The starting design was a 70-residue minibinder that sat against an HdeA/HdeB family protein from Pontixanthobacter, touching it mainly through the binder's first and fourth helices.

Target sequence: MLNTFKYLPLVVAAAFAVPAAAQSDEEIYEGGVNCGALHSYISGALQDADEQAAGQAFESATRFFMLALVRNEETAENDMQKIVDSLIERIEGMESDTEIEEFIAAGIKRCEAFRESVAEEYDAIEFEDEAQEEPQAEE

Starting sequence: SNGDYFEKFILFIKAPKILVKVFKELKKKGEPITEEVLQKVFKEHEDLFSKFSEKEIKNIILHALFVANR

Structure prediction before any mutation:
């Protein structure tokens, strides 16, 4: 009598040959909206203190969001908005700068690991740069 | 300002979504993406697209193409 549950032998070879985790679309979506939200917050927080770093965070947030948008065009914007709102509320509830900094640093570290796991697709999202950076002054 | 920055970011990620919808519709009809089509969309959503520089609009188009071609 065949035991089909026991016959994941079709995946037995996959278990032996599969490298460390290929990420599913669901995992990439979640990483995209969470890391997009975090980096959008960081970009806003840095805008007055370090405009160059804020710009880099803005580009990162956009790339992370695009990874999510590709996977679900209907929900990505709303989900990221909810996470941003939740991040703001959470950070506003923290009483010390140290607590905030540790929270942000832990999030960045997770997002760096996630970005590396999806580097090929992430790096394919382009930004058109100007030939020469213009002054940030008004006019 | 800080509040305006978050609003600008949200608008920047919202804009490609509008173009993706248009680009996918054109592809379904077998029609090309033309400057006339883009200008029509920008006019229809002028309150949104007028907030962006030319560079930002080029990036919005690139991101919409990335999504629509997936």
């Amino acid at each position: 009598m065949l035991n089909t549950f026991k016959y994941l032998p079709l995946v037995v070879a996959a278990a032996f040959a599969v490298p460390a985790a290929a990420q599913s679309d669901e995992e990439i979506y979640e990483g995209g909206v969470n890391c997009g939200a975090l980096h959008s917050y960081i970009s806003g927080a840095l805008q007055d203190a370090d405009e160059q770093a804020a710009g880099q965070a803005f580009e990162s947030a956009t790339r992370f969001f695009m990874l999510a948008l590709v996977r679900n065009e209907e929900t990505a914007e709303n989900d990221m908005q909810k996470i941003v709102d939740s991040l703001i509320e959470r950070i506003e509830g923290m009483e010390s700068d140290t607590e905030i900094e540790e929270f942000i640093a832990a999030g960045i570290k997770r997002c760096e690991a996630f970005r590396e796991s999806v580097a090929e697709e992430y790096d394919a999202i382009e930004f058109e740069d100007e030939a020469q950076e213009e002054p940030q002054a008004e006019e | 300002s800080n509040g305006d920055y978050f609003e600008k970011f949200i608008l920047f990620i919202k804009a490609p979504k509008i173009l993706v919808k248009v680009f996918k519709e054109l592809k379904k009809k077998g029609e090309p993406i033309t400057e006339e089509v883009l200008q029509k969309v920008f006019k229809e959503h002028e309150d949104l697209f007028s907030k962006f520089s030319e560079k930002e609009i080029k990036n919005i188009i690139l991101h919409a193409l990335f999504v629509a071609n997936r």

Every structure and every change in binding described here came from computation, not experiment.

The first helix laid Tyr5, Phe6, Phe9, Phe12 and Ile13 on a largely nonpolar target surface that included Phe58, Phe65 and Met80. The fourth reached target Met66, Val70 and the acidic stretch around Glu128. Each step altered the parent, the best design up to that point, and was judged against it.

The first step combined Leu62Lys and Phe66Gln in the fourth helix. Leu62 had grazed target Glu126 and Glu128, while Phe66 had rested on target Met66, Val70 and Ile125. The pair ranked worse and gave no reliable pose. Polar glutamine may have suited that greasy patch poorly, though the replacements were not separated.

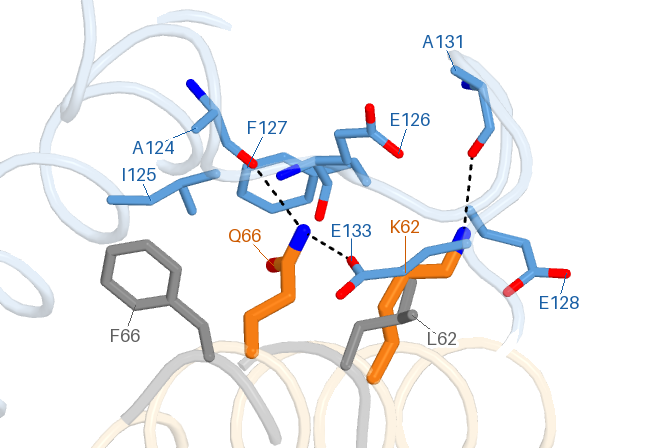
Phe66Gln and Leu62Lys near target Ile125, Glu126 and Glu128, with old side chains gray, new ones orange and target residues blue. These views use one predicted model apiece and draw its polar contacts as dashes; only those that persist from model to model count as bonds in the text.

Ile10Glu changed a first-helix residue that lightly touched target Glu77 and Gln81. It was predicted to be damaging, and the binder could not be placed confidently. The new carboxylate was plausibly repelled by target Glu77.

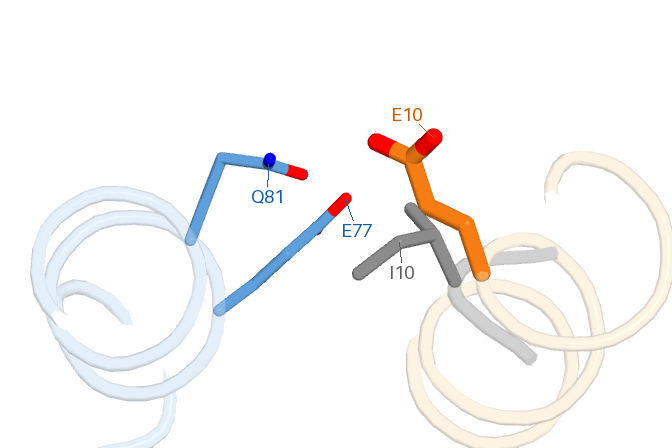
Ile10Glu, overlaid on the parent's pose, beside target Glu77 and Gln81.

Phe12His came with Asn59Phe. Phe12 had packed against target Phe58, Thr62 and Phe127; Asn59 had met target Phe127 and hydrogen-bonded to the backbone of Glu128. The result was a predicted loss, with an uncertain pose. Histidine is more polar than phenylalanine, and a phenyl ring cannot replace asparagine's hydrogen bond, so either could have contributed.

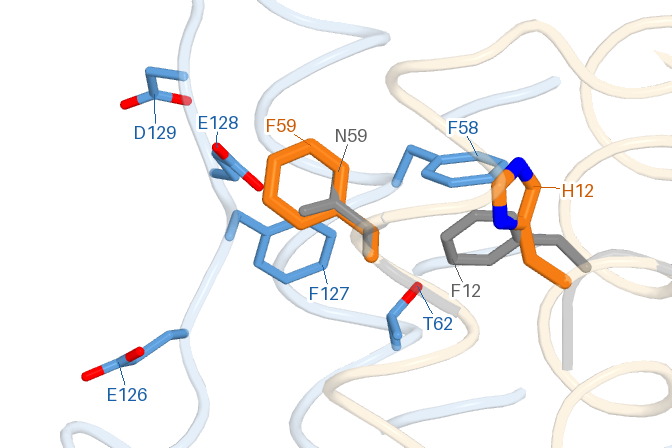
Asn59Phe and Phe12His, overlaid on the parent's pose, near target Phe58, Phe127 and Glu128.

Leu62Met revisited the binder's faint contact with target Glu126 and Glu128. It was predicted to be tolerated. Methionine lay against target Phe127 and Glu128, but a neutral chain presumably had little to offer such acidic surroundings. The parent was kept.

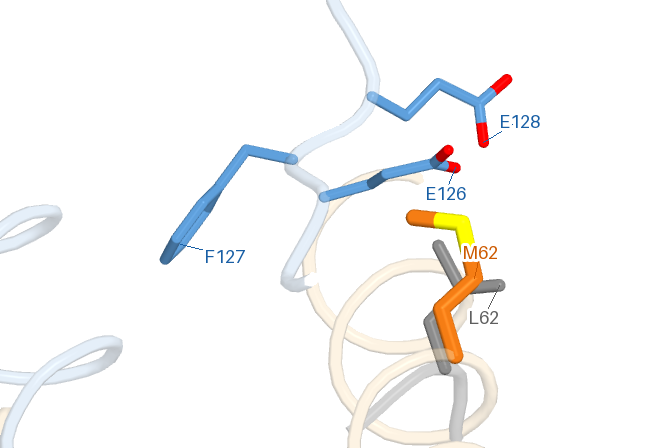
Leu62Met beside target Glu126, Phe127 and Glu128.

Next came Ser1Arg and Phe9Tyr. Ser1 had only brushed target Gln47, whereas Phe9 had nestled among target Ser40, Phe58, Ala61 and Met80. This variant was predicted to bind more weakly, and its placement was unclear. An added hydroxyl may have been hard to bury there, although the arginine could also have mattered.

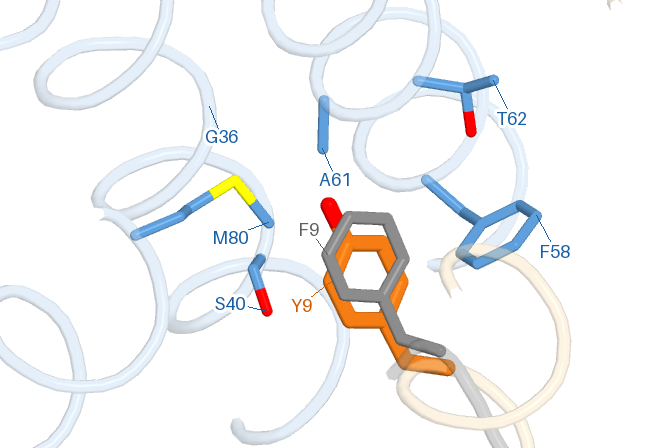
Phe9Tyr among target Ser40, Phe58, Ala61 and Met80.

Lys24Arg, at a salt bridge to target Glu73, accompanied Phe66Gly, at the ring covering target Met66, Val70 and Ile125. Together they ranked worse, with no dependable pose. Arginine kept the charge, so the likelier cause was glycine, which removed the ring and tends to loosen helices.

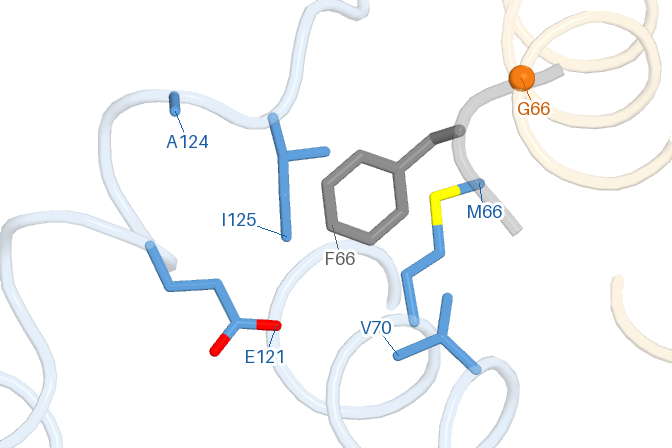
Phe66Gly near target Met66, Val70 and Ile125.

Phe6Gly removed a ring that had leaned on target Ser40 and Tyr41. Predicted binding was about unchanged, and the parent stayed. Glycine made no lasting contact, but the pose shifted, moving binder Tyr5 from target Ser43, Gln47 and Phe58 onto Tyr41 and Ile88. That rearrangement may have compensated.

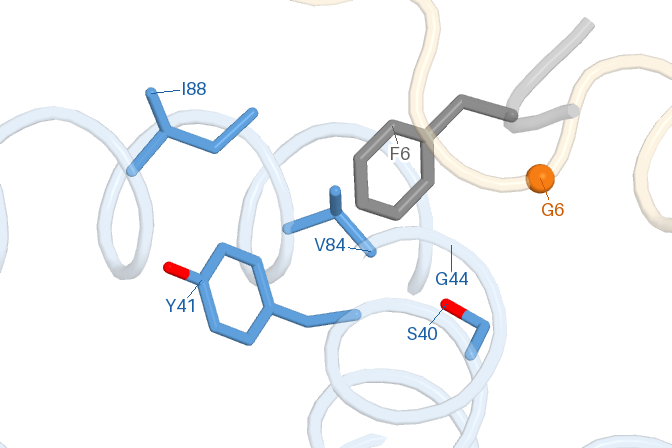
Phe6Gly near target Ser40, Tyr41 and Ile88.

Phe12Thr shortened the side chain lying against target Phe58, Thr62 and Phe127. It was predicted to be damaging and left the pose unresolved. Small, polar threonine probably could not stand in for a broad aromatic face.

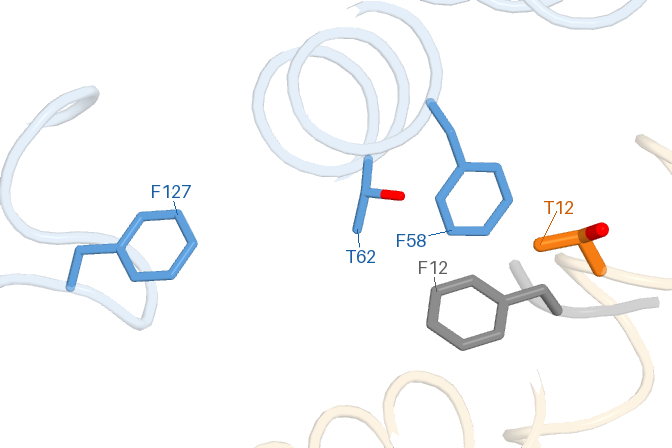
Phe12Thr near target Phe58, Thr62 and Phe127.

Ser50Gly, at a third-helix position without steady target contact, was paired with Leu62Lys, at the fringe of target Glu126 and Glu128. The pair brought a predicted gain and became the parent. Gly50 stayed off the interface, while Lys62 formed salt bridges with both glutamates. Charge pairing was the likely benefit, which also cast suspicion on Phe66Gln in the first step.

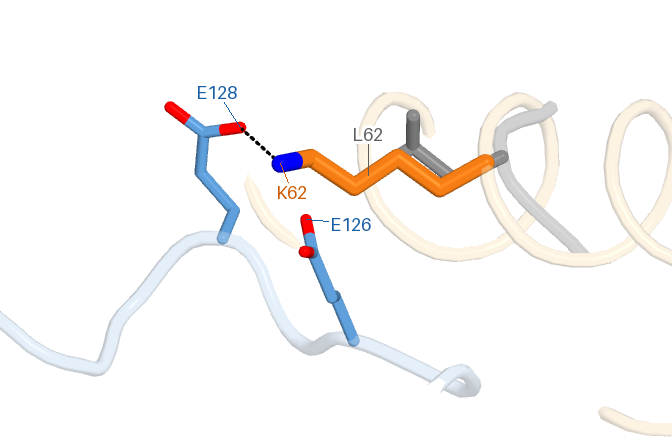
Leu62Lys with target Glu126 and Glu128.

Asn2Thr and Asn59Phe each replaced an asparagine hydrogen-bonded to the target's backbone, at Ala45 and Glu128 respectively. A large predicted loss followed, and no convincing pose emerged. Losing these polar anchors may have been responsible, in unknown shares.

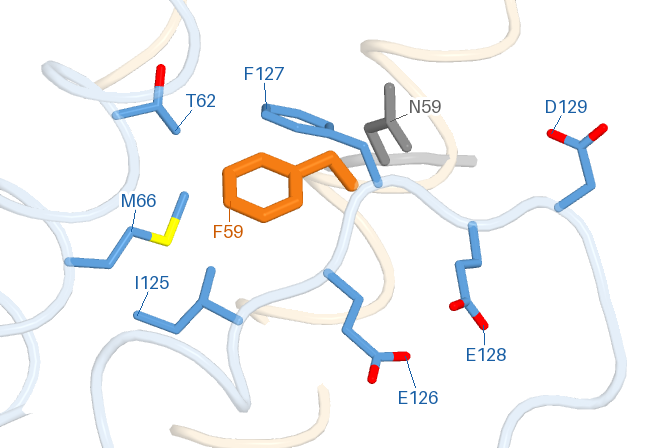
Asn59Phe near target Glu126, Phe127 and Glu128.

Asn2Arg altered the same link to target Ala45, this time alongside His63Leu. His63 had packed on target Met66 and Phe127 and hydrogen-bonded to the backbone of Glu126. The variant ranked worse. Arg2 merely skimmed target Tyr41, and Leu63 touched target Thr62 and Met66. Both backbone hydrogen bonds were gone, and nonpolar packing apparently did not make up for them.

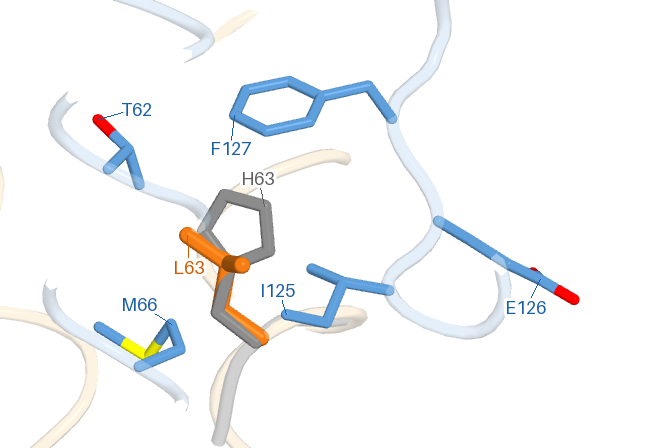
His63Leu near target Thr62, Met66, Glu126 and Phe127.

Phe9Gln and Asn59His changed the ring enclosed by target Phe58, Ala61 and Met80 and the amide bonded to the backbone of target Glu128. The design was predicted to bind much more weakly and lacked a trustworthy pose. Burying glutamine was probably costly, and histidine may not have reproduced asparagine's geometry.

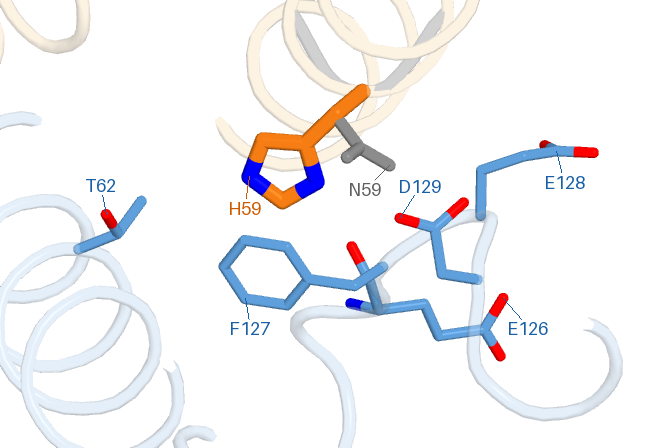
Asn59His, overlaid on the parent's pose, near target Phe127 and Glu128.

Tyr5Glu was tried with Val20Gln. Tyr5 had hydrogen-bonded to target Ser43 and covered Gly44, Gln47 and Phe58, while Val20 had scarcely reached target Glu73. The combination ranked far worse, without a settled pose. Trading a ring for negative charge against an acidic target seemed the likelier cause.

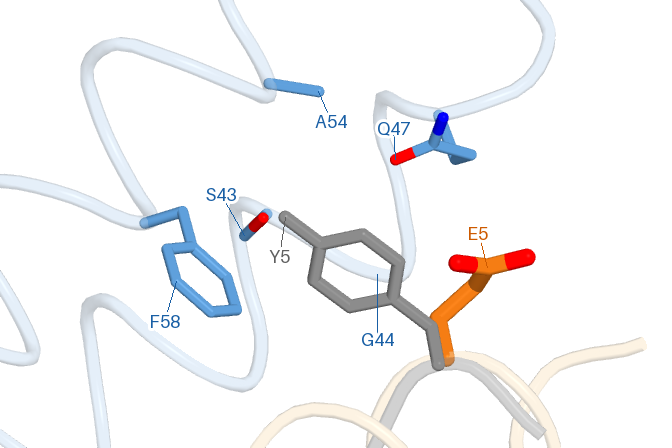
Tyr5Glu near target Ser43, Gly44, Gln47 and Phe58.

Asp4Ser changed a loop residue with no steady target contact, and its partner Lys17Thr changed one that packed on target Leu69 and formed a salt bridge with Glu77. The pair was predicted to be strongly advantageous, and both were carried forward. Ser4 remained free, and Thr17 kept the contact with target Leu69 without the bridge. Binder Phe6, Ile10 and Ile13 gained packing on target Ile88, Gln81 and Glu77 respectively, while Tyr5 left target Ser43 and Phe58. The helix may have seated better, or shedding an acid may have eased repulsion; neither replacement was tested alone.

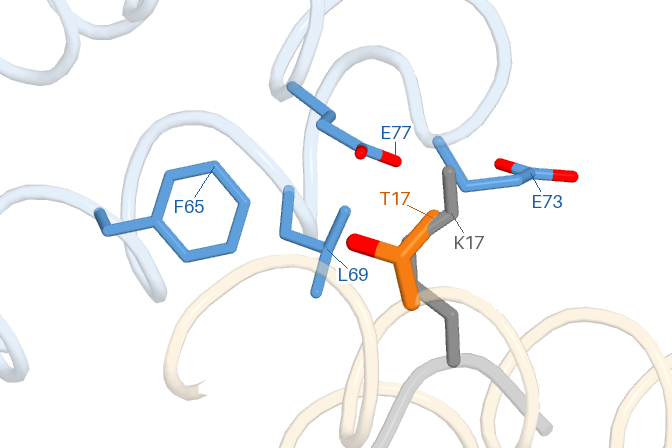
Lys17Thr near target Phe65, Leu69, Glu73 and Glu77.

His45Tyr, in a loop without steady target contact, came with Lys55Leu, at a residue lying along target Glu128 and Glu130. They were predicted to be tolerated and were not retained. Tyr45 stayed off the target and Leu55 touched the same glutamates, suggesting that this lysine's charge contributed little.

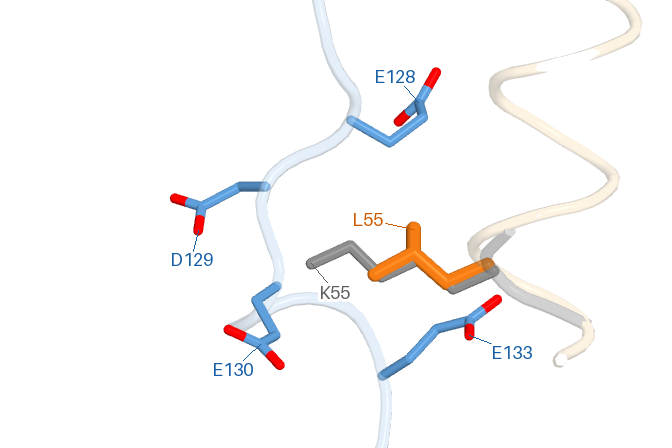
Lys55Leu near target Glu128 and Glu130.

Lys24Glu reversed the charge paired with target Glu73, while Phe66Leu shrank the ring now resting on target Ala124 and Ile125. The predicted loss was large. Glu24 sat close to the like charge of target Glu73, and Leu66 hardly reached target Ile125. Repulsion and poorer packing probably both counted.

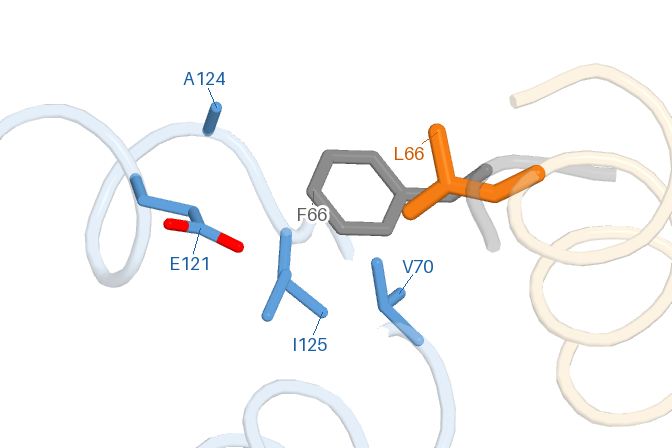
Phe66Leu near target Val70, Ala124 and Ile125.

Phe66Trp enlarged that same ring on target Ala124 and Ile125. It ranked about level with the parent, which was kept. Tryptophan spread across target Met66, Val70, Glu121 and Ile125, suggesting that the patch accepted a larger aromatic group without rewarding it.

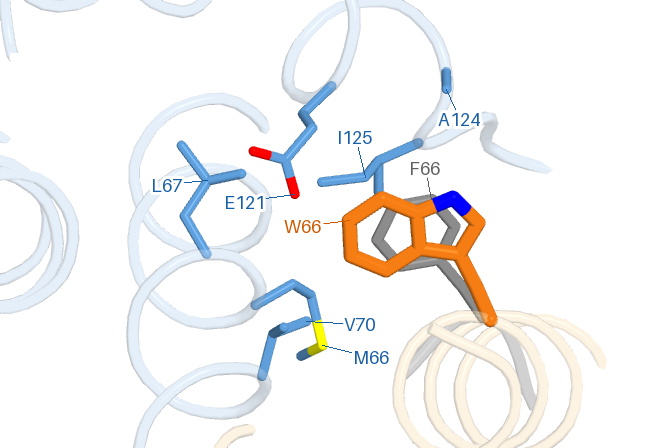
Phe66Trp among target Met66, Val70, Glu121 and Ile125.

Phe6Val and Ile13Ala trimmed the first helix, where Phe6 had met target Val84 and Ile88, and Ile13 had met target Phe65, Glu77 and Met80. They were predicted to be tolerated but were not adopted. Val6 made only glancing contacts, Ala13 still touched target Phe65, and binder Phe9 gained packing on target Thr62. Bulk at these positions appeared dispensable.

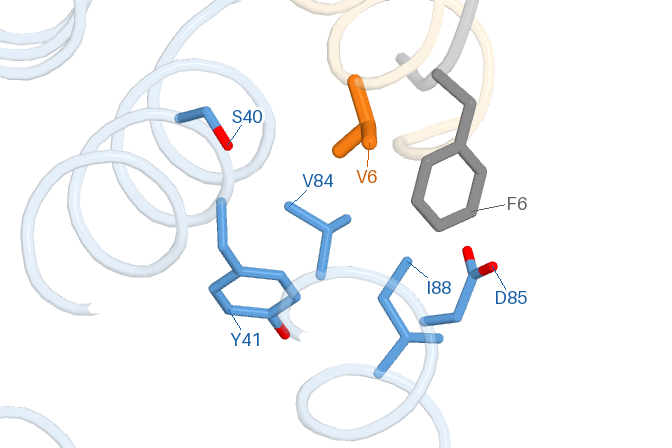
Phe6Val near target Ser40, Tyr41, Val84 and Ile88.

Phe12Tyr added a hydroxyl to the ring lying on target Phe58. The variant was predicted to bind more tightly and became the parent. Tyr12 kept that contact, while binder Tyr5 regained target Ser43 and formed hydrogen bonds with Gln47 and Glu51. Keeping the aromatic face probably mattered, but the contacts did not show how the hydroxyl helped.

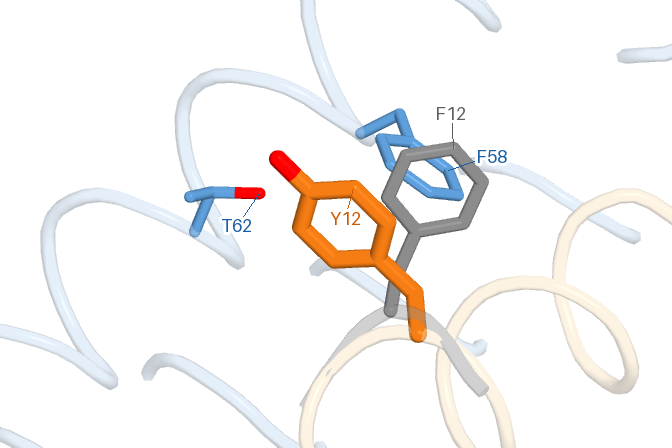
Phe12Tyr beside target Phe58 and Thr62.

This design was the best overall. Carrying Asp4Ser, Phe12Tyr, Lys17Thr, Ser50Gly and Leu62Lys, it ranked far better than the start and had a confidently predicted interface.

Final sequence: SNGSYFEKFILYIKAPTILVKVFKELKKKGEPITEEVLQKVFKEHEDLFGKFSEKEIKNIIKHALFVANR

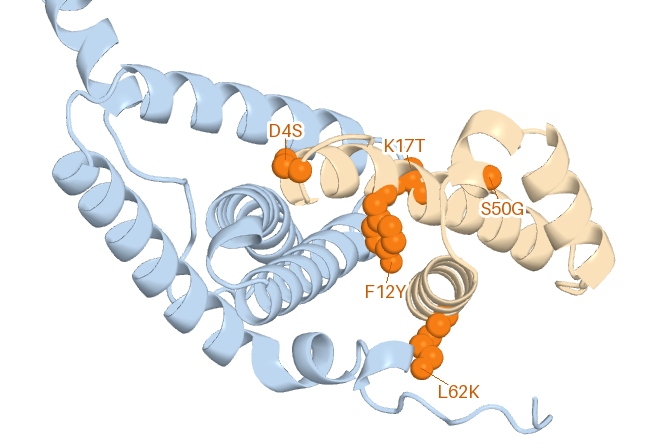
The final complex, with the target pale blue, the binder pale orange and side chains that differ from the start as orange spheres.

Against this target, the predictions favored an aromatic core on the binder's first helix: tyrosine at 5, phenylalanine at 9 and tyrosine at 12, set along the target surface from Ser43 and Gln47 to Phe58 and Met80. On the fourth helix they favored phenylalanine or tryptophan at 66 against target Val70 and Ile125, with Asn59 and His63 hydrogen-bonding to the target's backbone. Lysines at binder positions 24 and 62 suited target Glu73 and Glu128, whereas short, neutral threonine served at 17. Binder positions 6, 13 and 55 were more forgiving. The predictions argued against acids at 5, 10 or 24, smaller or polar side chains at 9 or 66, histidine or threonine at 12, and loss of the backbone hydrogen bonds, though much of that evidence came from paired replacements.